# Substitutions in a nanobody against a DUF7716 domain

The target is a DUF7716 domain-containing protein from Burkholderiales.

Target sequence: MKTYRSVQDLLDELDSLDWDSALFVDHRAWMADPWHAEILLLEGDDELEDVAPGTHLPKIAKSRNMRQLFDMQTFRGIVEFERRRNSTASLADIVFAVNYYREMDDFYDPQD

Starting nanobody, numbered sequentially along the chain: QVQLVQSGGGLVQAGGSLRLSCAASVRISLFRMMGWYRQAPGKQRELVADIPNGDDKYYADSGKGRFTISRDNAKNTVYLQMNRLKPEDTAVYYCHAYGPKSVGAAAWGQGTQVTVSS

Predicted complex (target, then binder):
């Protein structure tokens, strides 16, 4: 289990993170200020499969009033797609792409 | 759930060739990106090549000039042709795709072992 105080701190470690992990946030905190929302990273079956009864939500995330933001595979895909389009993508560009996918259920592509 | 089923791995001598295949359970035109990653023992999983829904193929330096990614939309299959293989190419190779949530957002193949003997 890891916690990040910012999305920048998460992105700084991104290439070393387990592909089979998942990211959790307080939904209201993320919507209010995604740059400073705390991010919980859960890794491995012992953290991810210890779920609250009748749900797929890990007990650790539920106790912190958190919901899954993305699994790592989807999150890295969003970041990679944006960086492929713009090799100098800023933190703001990445946060926009993440929130775009959350709202639209698809990748941001201005050529659409 | 989208499934990516891989084939074509195995044992080959150095200098040899292999073609990896990745067949999708949906039309591959629904993905924004498909590609190949590899993971050697004790190393992180690394990008080898990918191909977006257009034709802007990307190759990592480790396989550039030796590897070719391609797709056949009629067969719902992406290929990795690997030529002039080296022992350093020994790894588990994973097909990967990402796209809209309607196709599962992201999917991985089951992995296939490629072993290159000297």
């Amino acid at each position: 289990m890891k916690t990040y105080r910012s999305v920048q701190d998460l992105l700084d470690e991104l290439d070393s993170l387990d592909w089979d992990s998942a990211l959790f946030v307080d939904h209201r905190a993320w919507m209010a200020d995604p740059w400073h929302a705390e991010i919980l990273l859960l890794e491995g079956d012992d953290e991810l499969e210890d779920v609250a009864p009748g749900t797929h939500l890990p007990k650790i995330a539920k106790s912190r009033n958190m919901r899954q933001l993305f699994d790592m595979q989807t999150f890295r895909g969003i970041v990679e797609f944006e960086r492929r389009r713009n090799s100098t993508a800023s933190l703001a560009d990445i946060v926009f792409a993440v929130n775009y996918y959350r709202e639209m259920d698809d990748f941001y592509d201005p050529q659409d | 759930q989208v499934q990516l089923v891989q084939s074509g791995g195995g044992l080959v001598q150095a200098g040899g060739s292999l073609r990896l295949s990745c067949a999708a359970s949906v039309r591959i035109s629904l993905f924004r990106m498909m590609g190949w990653y590899r993971q050697a023992p004790g190393k992180q999983r690394e990008l080898v090549a990918d191909i977006p829904n257009g034709d802007d193929k990307y190759y990592a330096d480790s396989g550039k000039g030796r590897f070719t990614i391609s797709r056949d939309n009629a067969k719902n299959t992406v290929y990795l042709q690997m030529n002039r293989l080296k022992p350093e190419d020994t790894a588990v190779y994973y097909c990967h795709a990402y796209g809209p949530k309607s196709v599962g957002a992201a999917a991985w193949g089951q992995g296939t072992q490629v072993t290159v003997s000297s």

Nothing here is measured in the laboratory: every structure and every effect on binding is computed.

## His96Asn + Tyr98His + Pro100Lys

With His96Asn + Tyr98His + Pro100Lys, the variant likely ranks far below the starting design as a binder. Originally, CDR3 residue His96 grazes target Trp19, Tyr98 rests against target Gly77 and Phe107, and Pro100 meets target Asp106. The variant has no reliable modelled placement, so the loss cannot be traced to one substitution.

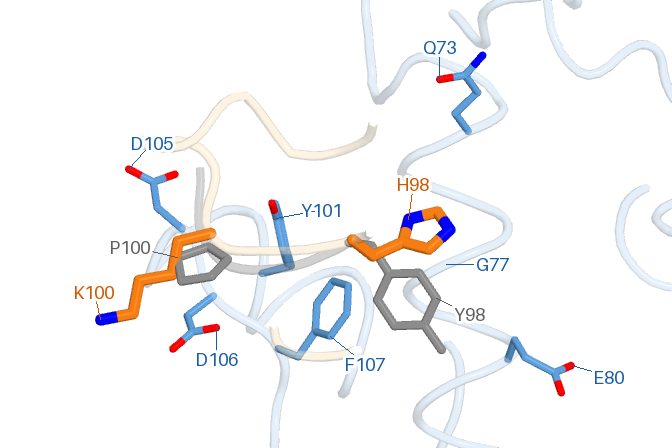
Binder Tyr98His + Pro100Lys near target Gly77, Asp106 and Phe107, with old side chains gray, new ones orange and target residues blue. Only one of the repeated predictions is pictured each time, with dashes for its possible hydrogen bonds; some don't hold up in repeat predictions, and the text doesn't count them.

## Arg32Lys + Pro52Ile + Lys57Ile

The predicted annotation for Arg32Lys + Pro52Ile + Lys57Ile is affinity-reducing. In CDR1, Arg32 lies against target Phe81 and Phe107 and forms salt bridges with target Asp106, Asp109 and Asp112. Neither CDR2 position has a lasting contact. Lysine keeps the charge but lacks arginine's broad, flat guanidinium group, which may matter, although the variant's position is too uncertain to tell.

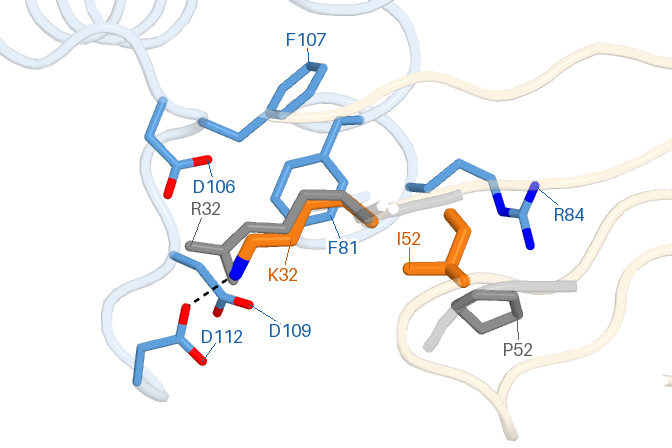
Binder Arg32Lys + Pro52Ile with target Phe81, Phe107, Asp106, Asp109 and Asp112.

## Pro52Phe + Tyr58Phe + Pro100Ser

Following Pro52Phe + Tyr58Phe + Pro100Ser, the target is expected to be bound better than by the starting design. Where Pro52 had no lasting contact, Phe52 lies against Phe81, Arg84 and Arg85 on a target helix. Phe58 and Ser100 keep their predecessors' contacts with target Arg84 and Asp106, respectively. Binder Met33 also gains target Gly77 and Glu80, and binder Asn53 gains target Phe81.

An aromatic ring suits both a neighboring ring and arginine side chains, making Phe52 a plausible contributor, though it is not tested alone. All three substitutions carry forward.

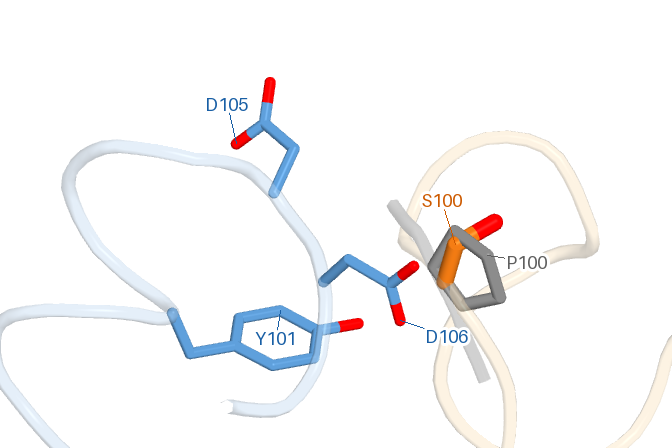
Binder Pro100Ser beside target Tyr101, Asp105 and Asp106.

## Met34Ile + Lys57Pro + Tyr98His

With Met34Ile + Lys57Pro + Tyr98His, the binder likely ranks above the best design so far. Positions 34 and 57 stay clear of the target, and His98 keeps tyrosine's contacts with target Gly77 and Phe107. Binder Met33 trades target Glu80 for Phe107, binder Gln44 leaves target Ser16, and binder Asp50 no longer sits near the like charge of target Glu80.

Relief of that repulsion may help, but no single substitution can be credited. All three are kept, including Tyr98His, which earlier fared poorly with different partners.

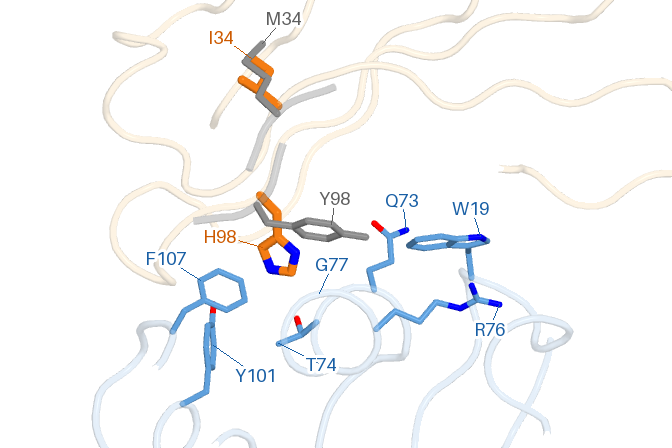
Binder Tyr98His + Met34Ile with target Thr74, Gly77, Tyr101 and Phe107.

## Ala105Pro

The predicted annotation for Ala105Pro is affinity-neutral relative to the best design so far. Neither side chain at this CDR3 position holds a contact with the target, and the loop apparently tolerates proline's restricted backbone. Alanine stays.

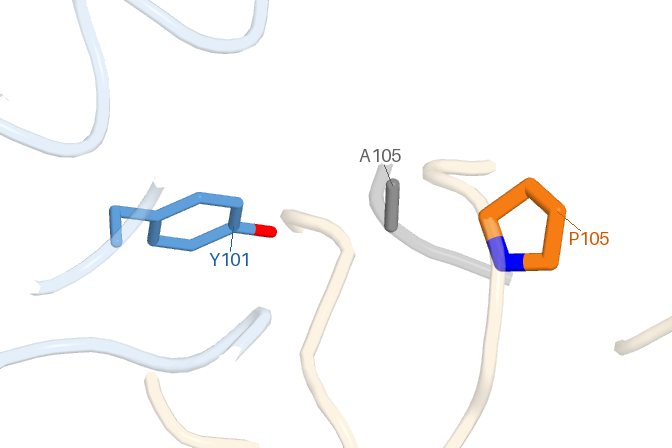
Binder Ala105Pro near target Tyr101.

## Asp50Gly + Gly99Asp + Ser100Arg

Following Asp50Gly + Gly99Asp + Ser100Arg, the target is expected to be bound far worse than by the best design so far. Beforehand, binder Asp50 pairs with target Arg84, the Gly99 backbone hydrogen-bonds to target Tyr101, and Ser100 only brushes that region. The variant cannot be placed reliably. Losing a salt bridge and bringing an acid toward the target's aspartate-rich loop are both possible causes.

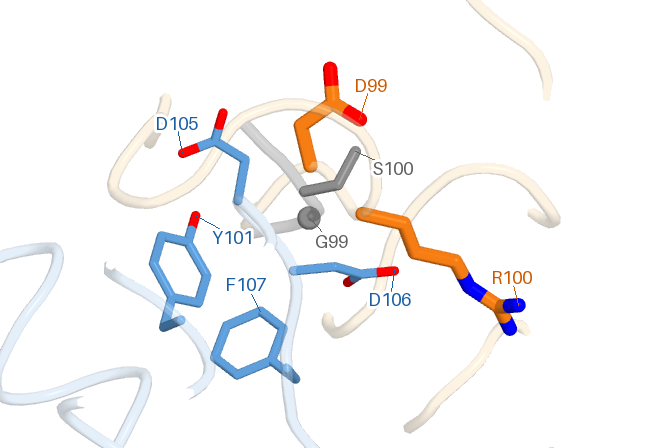
Binder Ser100Arg + Gly99Asp, overlaid on the earlier design's pose, with target Tyr101, Asp105, Asp106 and Phe107.

## Arg32Lys + Asn53Leu + His98Phe

With Arg32Lys + Asn53Leu + His98Phe, the binder likely ranks far below the best design so far. Besides replacing Arg32, this alters binder Asn53, which touches target Phe81 and hydrogen-bonds to target Asp109, and His98, which meets target Gly77 and Phe107. Leucine's side chain cannot hydrogen-bond, but without a dependable model of the complex its share of the loss is unknown.

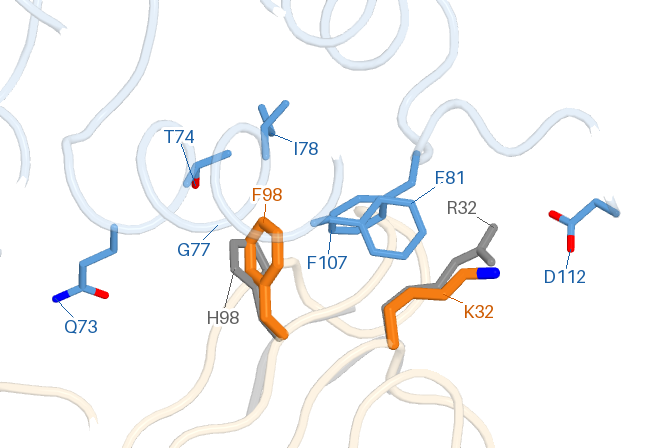
Binder Arg32Lys + His98Phe with target Gly77, Phe81, Phe107 and Asp112.

## Phe52Gly + Ser100His + Ala106Leu

The predicted annotation for Phe52Gly + Ser100His + Ala106Leu is strongly affinity-reducing. Glycine removes the ring that covered target Phe81, Arg84 and Arg85. The other substitutions enlarge binder Ser100 and Ala106, which had only skimmed the surface, the latter at target Gln73. The missing ring is a reasonable suspect, though no trustworthy binding geometry emerges to confirm it.

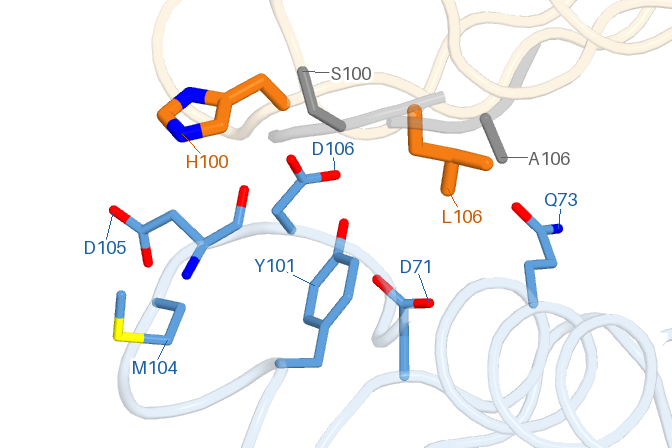
Binder Ser100His + Ala106Leu with target Gln73, Tyr101, Asp105 and Asp106.

## Phe52Tyr + Phe58Leu + Ser100Arg

Following Phe52Tyr + Phe58Leu + Ser100Arg, the target is expected to be bound far worse than by the best design so far. Binder Phe52 and Phe58 both lie against target Arg84; one gains a hydroxyl and the other loses its aromatic ring. Arg100 adds bulk and charge where serine lightly touched target Asp105 and Asp106. The variant's placement is unresolved, and these effects cannot be separated.

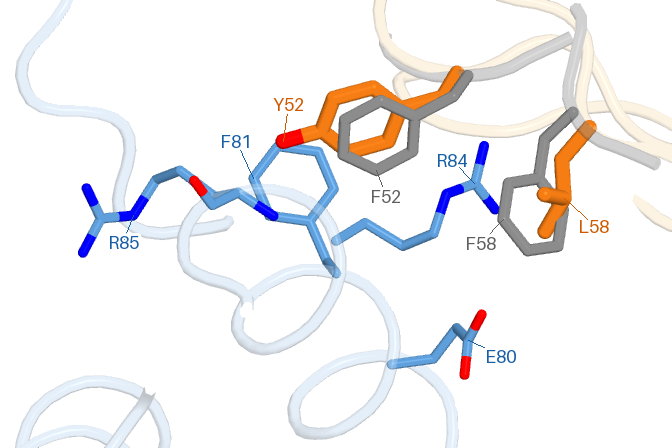
Binder Phe52Tyr + Phe58Leu with target Glu80, Phe81, Arg84 and Arg85.

## Pro57Leu + His98Phe + Ala105Pro

With Pro57Leu + His98Phe + Ala105Pro, the binder likely ranks far below the best design so far. Leu57, like proline, stays off the target. Phe98 keeps target Gly77 and Phe107 and adds Thr74, while Pro105 grazes target Thr74 and Tyr101. These contacts do not explain the drop. Since Ala105Pro alone is predicted to be neutral, suspicion falls on the other two substitutions or on the combination.

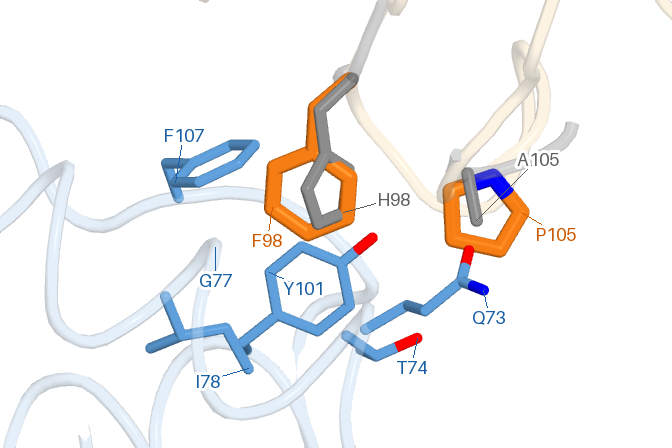
Binder His98Phe + Ala105Pro with target Thr74, Gly77, Tyr101 and Phe107.

## Met33Asp

The predicted annotation for Met33Asp is strongly affinity-reducing. In CDR1, Met33 lies against target Gly77, Phe81 and Phe107, a largely nonpolar patch suited to its flexible, hydrophobic side chain. The variant has no dependable placement. Aspartate probably fails to fill that space and brings a charge that is costly to bury, close to target Glu80.

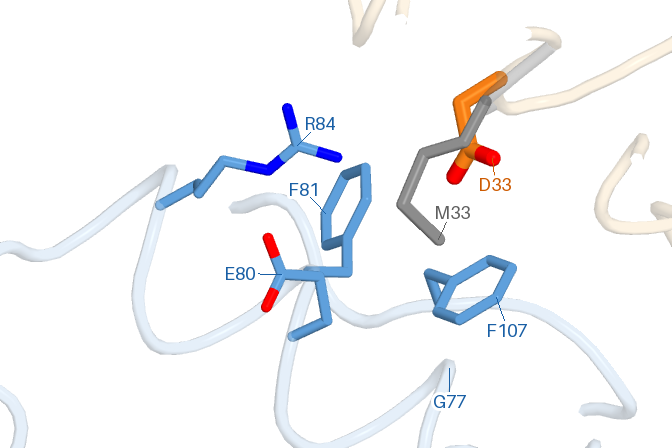
Binder Met33Asp, overlaid on the earlier design's pose, with target Gly77, Glu80, Phe81 and Phe107.

## Asp50Thr + Gly99Val + Ser100Lys

Following Asp50Thr + Gly99Val + Ser100Lys, the target is expected to be bound worse than by the best design so far. Thr50 loses the salt bridge to target Arg84, and Val99 only skims target Tyr101 and Phe107, without glycine's backbone hydrogen bond. Lys100 rests on target Asp106, binder Asp56 now pairs with target Arg84, and binder Met33 regains target Glu80. These gains apparently fail to offset the losses.

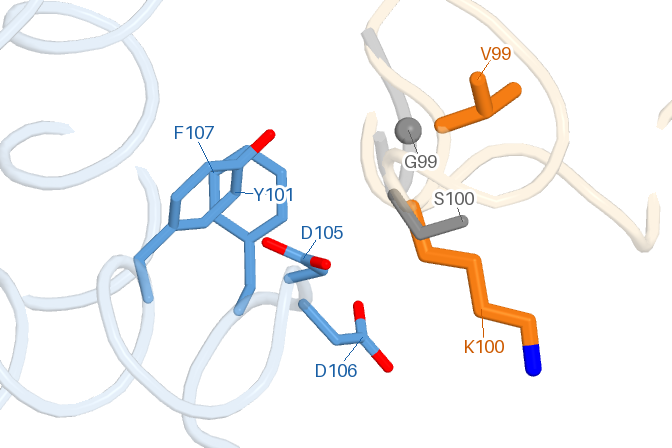
Binder Ser100Lys + Gly99Val with target Tyr101, Asp105, Asp106 and Phe107.

## Asp50Pro + Phe52Tyr + Ala106Leu

With Asp50Pro + Phe52Tyr + Ala106Leu, the binder likely ranks far below the best design so far. Pro50 removes the acid that paired with target Arg84 and could distort the binder's backbone. Tyr52 alters the ring beside that same arginine, and Leu106 adds bulk near target Gln73. The modelled complex is too uncertain to apportion the loss.

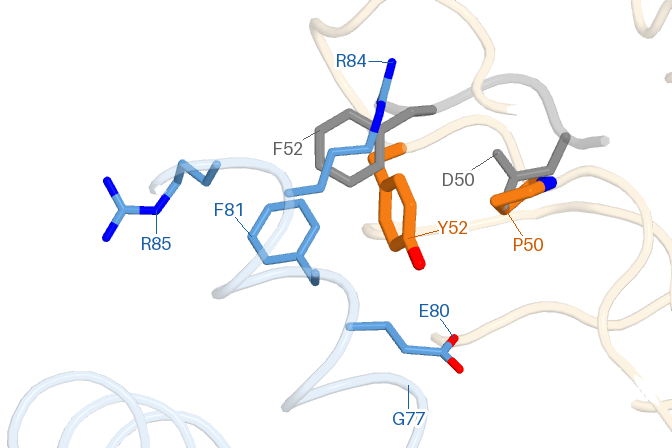
Binder Phe52Tyr + Asp50Pro with target Glu80, Phe81, Arg84 and Arg85.

## Phe52Leu + Asn53Gln + Ala106Ser

The predicted annotation for Phe52Leu + Asn53Gln + Ala106Ser is affinity-reducing. Leu52 keeps target Phe81 and Arg84 but misses Arg85. The longer Gln53 loses both the contact with target Phe81 and the hydrogen bond to target Asp109, and Ser106 leaves target Gln73. Binder Asp56 gains a backbone hydrogen bond to target Arg84, but binder Asp50 again approaches target Glu80. Similar chemistry in a different shape seems insufficient here.

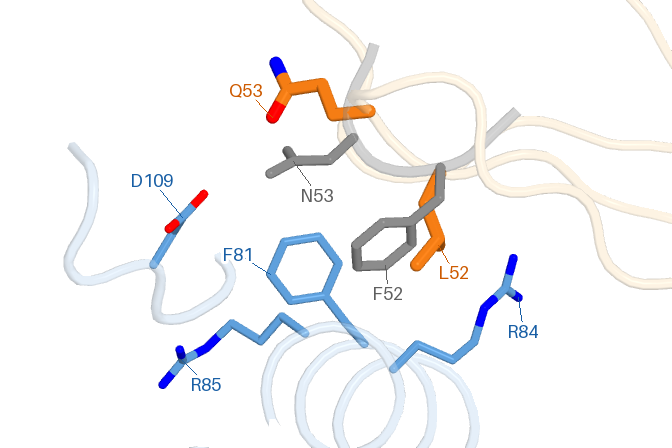
Binder Phe52Leu + Asn53Gln with target Phe81, Arg84, Arg85 and Asp109.

## Arg32Lys + Asn53Leu + Phe58Lys

Following Arg32Lys + Asn53Leu + Phe58Lys, the target is expected to be bound far worse than by the best design so far. Binder Arg32 and Asn53, both partners of target Asp109, change together, and Lys58 puts a positive charge where a ring lay on target Arg84. Repulsion there is plausible but unconfirmed, because the variant finds no convincing position on the target.

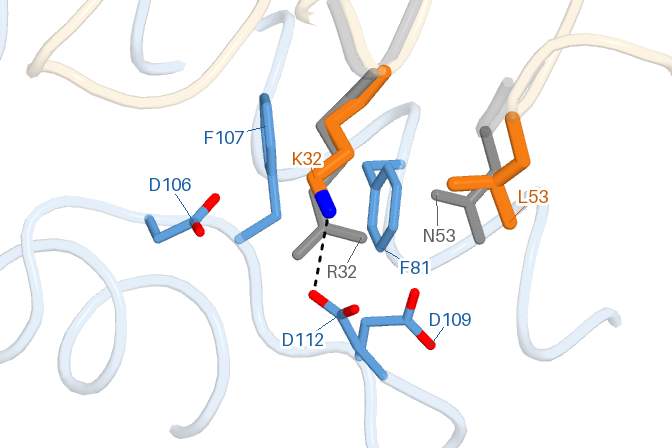
Binder Arg32Lys + Asn53Leu with target Phe81, Phe107, Asp109 and Asp112.

## Phe52Tyr

With Phe52Tyr alone, the binder likely ranks far below the best design so far. Tyrosine still meets target Phe81 and Arg84 but loses Arg85, and binder Met33 loses target Gly77 and Phe107. The added hydroxyl may shift how the binder sits on the helix. This substitution could by itself account for the poor predictions for both earlier variants containing it.

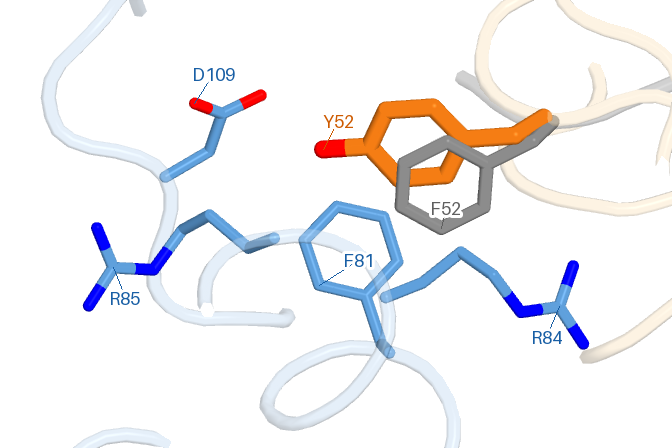
Binder Phe52Tyr with target Phe81, Arg84, Arg85 and Asp109.

## Arg32Ser

The predicted annotation for Arg32Ser is strongly affinity-reducing. Serine still touches target Phe81 and Phe107, but the salt bridges to target Asp106, Asp109 and Asp112 vanish, and binder His98 loses target Gly77. This acidic cluster appears to need a long, positive side chain. Lysine appears only in combinations, all predicted to bind worse, so arginine's shape may count as well as its charge.

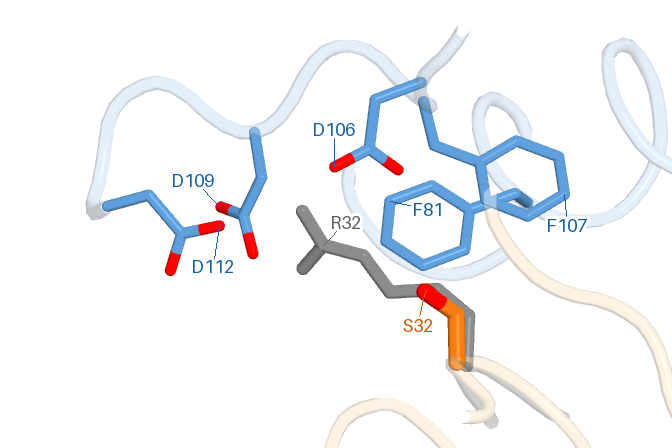
Binder Arg32Ser with target Phe81, Phe107, Asp106, Asp109 and Asp112.

## Ala106Val

Following Ala106Val, the target is expected to be bound better than by the best design so far. Valine turns this CDR3 position's glancing touch on target Gln73 into real packing. Binder His98 also gains a hydrogen bond to target Tyr101, and binder Gln44 gains one to the backbone of target Ser16.

A compact, branched side chain probably fills a small gap. Leucine and serine appear here only in poorly ranked combinations, so their own effects are unknown. Val106 carries forward.

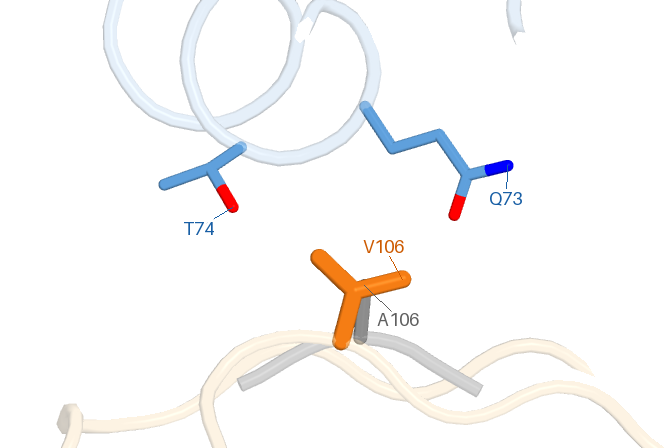
Binder Ala106Val beside target Gln73 and Thr74.

## Phe52Trp

With Phe52Trp, the binder likely ranks far below the best design so far. Tryptophan keeps phenylalanine's contacts with target Phe81, Arg84 and Arg85, but neighboring binder Asn53 loses target Phe81. The larger ring may crowd the site, although this small change in contacts hardly explains so large a drop.

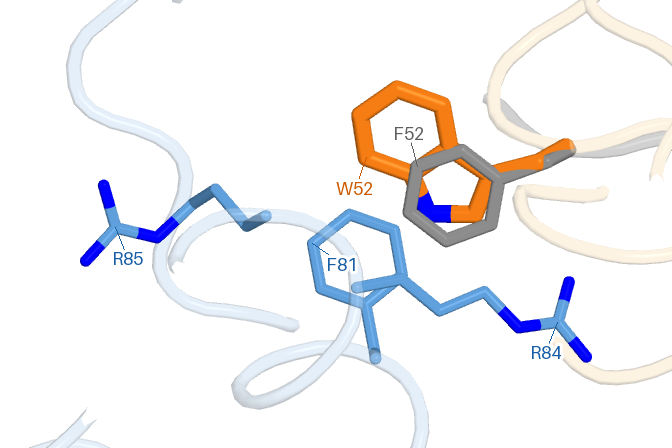
Binder Phe52Trp with target Phe81, Arg84 and Arg85.

## The resulting design

The best design overall carries Met34Ile + Pro52Phe + Lys57Pro + Tyr58Phe + Tyr98His + Pro100Ser + Ala106Val. It is predicted to bind far better than the starting nanobody, and its interface is modelled with confidence.

Final sequence: QVQLVQSGGGLVQAGGSLRLSCAASVRISLFRMIGWYRQAPGKQRELVADIFNGDDPFYADSGKGRFTISRDNAKNTVYLQMNRLKPEDTAVYYCHAHGSKSVGAVAWGQGTQVTVSS

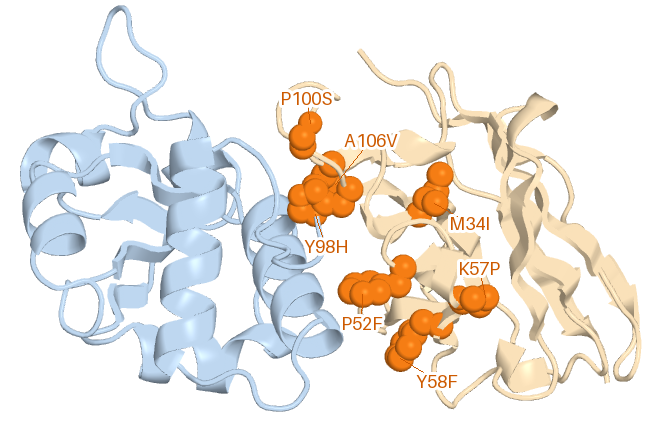
The whole final complex, with the target pale blue, the binder pale orange and the side chains that differ from the start as orange spheres.

## What this target wants from a binder

The predictions favor a binder that covers the nonpolar patch around target Gly77, Phe81 and Phe107 while answering the charges beside it. Single substitutions give the clearest evidence. They support arginine at binder position 32, facing target Asp106, Asp109 and Asp112, and hydrophobic methionine at 33, on the patch itself. They also support phenylalanine at 52, against target Phe81, Arg84 and Arg85, and valine at 106, against target Gln73.

Evidence from combinations is less direct. It favors binder Asp50 and Phe58 at target Arg84, Asn53 at target Asp109, and His98 and Gly99 hydrogen-bonding to target Tyr101, with a small serine at 100. The final model also retains untested contacts: binder Lys101 meets target Asp105, and framework residues Tyr37, Arg45 and Trp108 lie against target Trp19.

The predictions argue against removing the charge at binder position 32, placing an acid at 33, or enlarging the ring at 52, even by a hydroxyl. They also offer no support for adding positive residues at 100 simply because the neighboring target loop is acidic.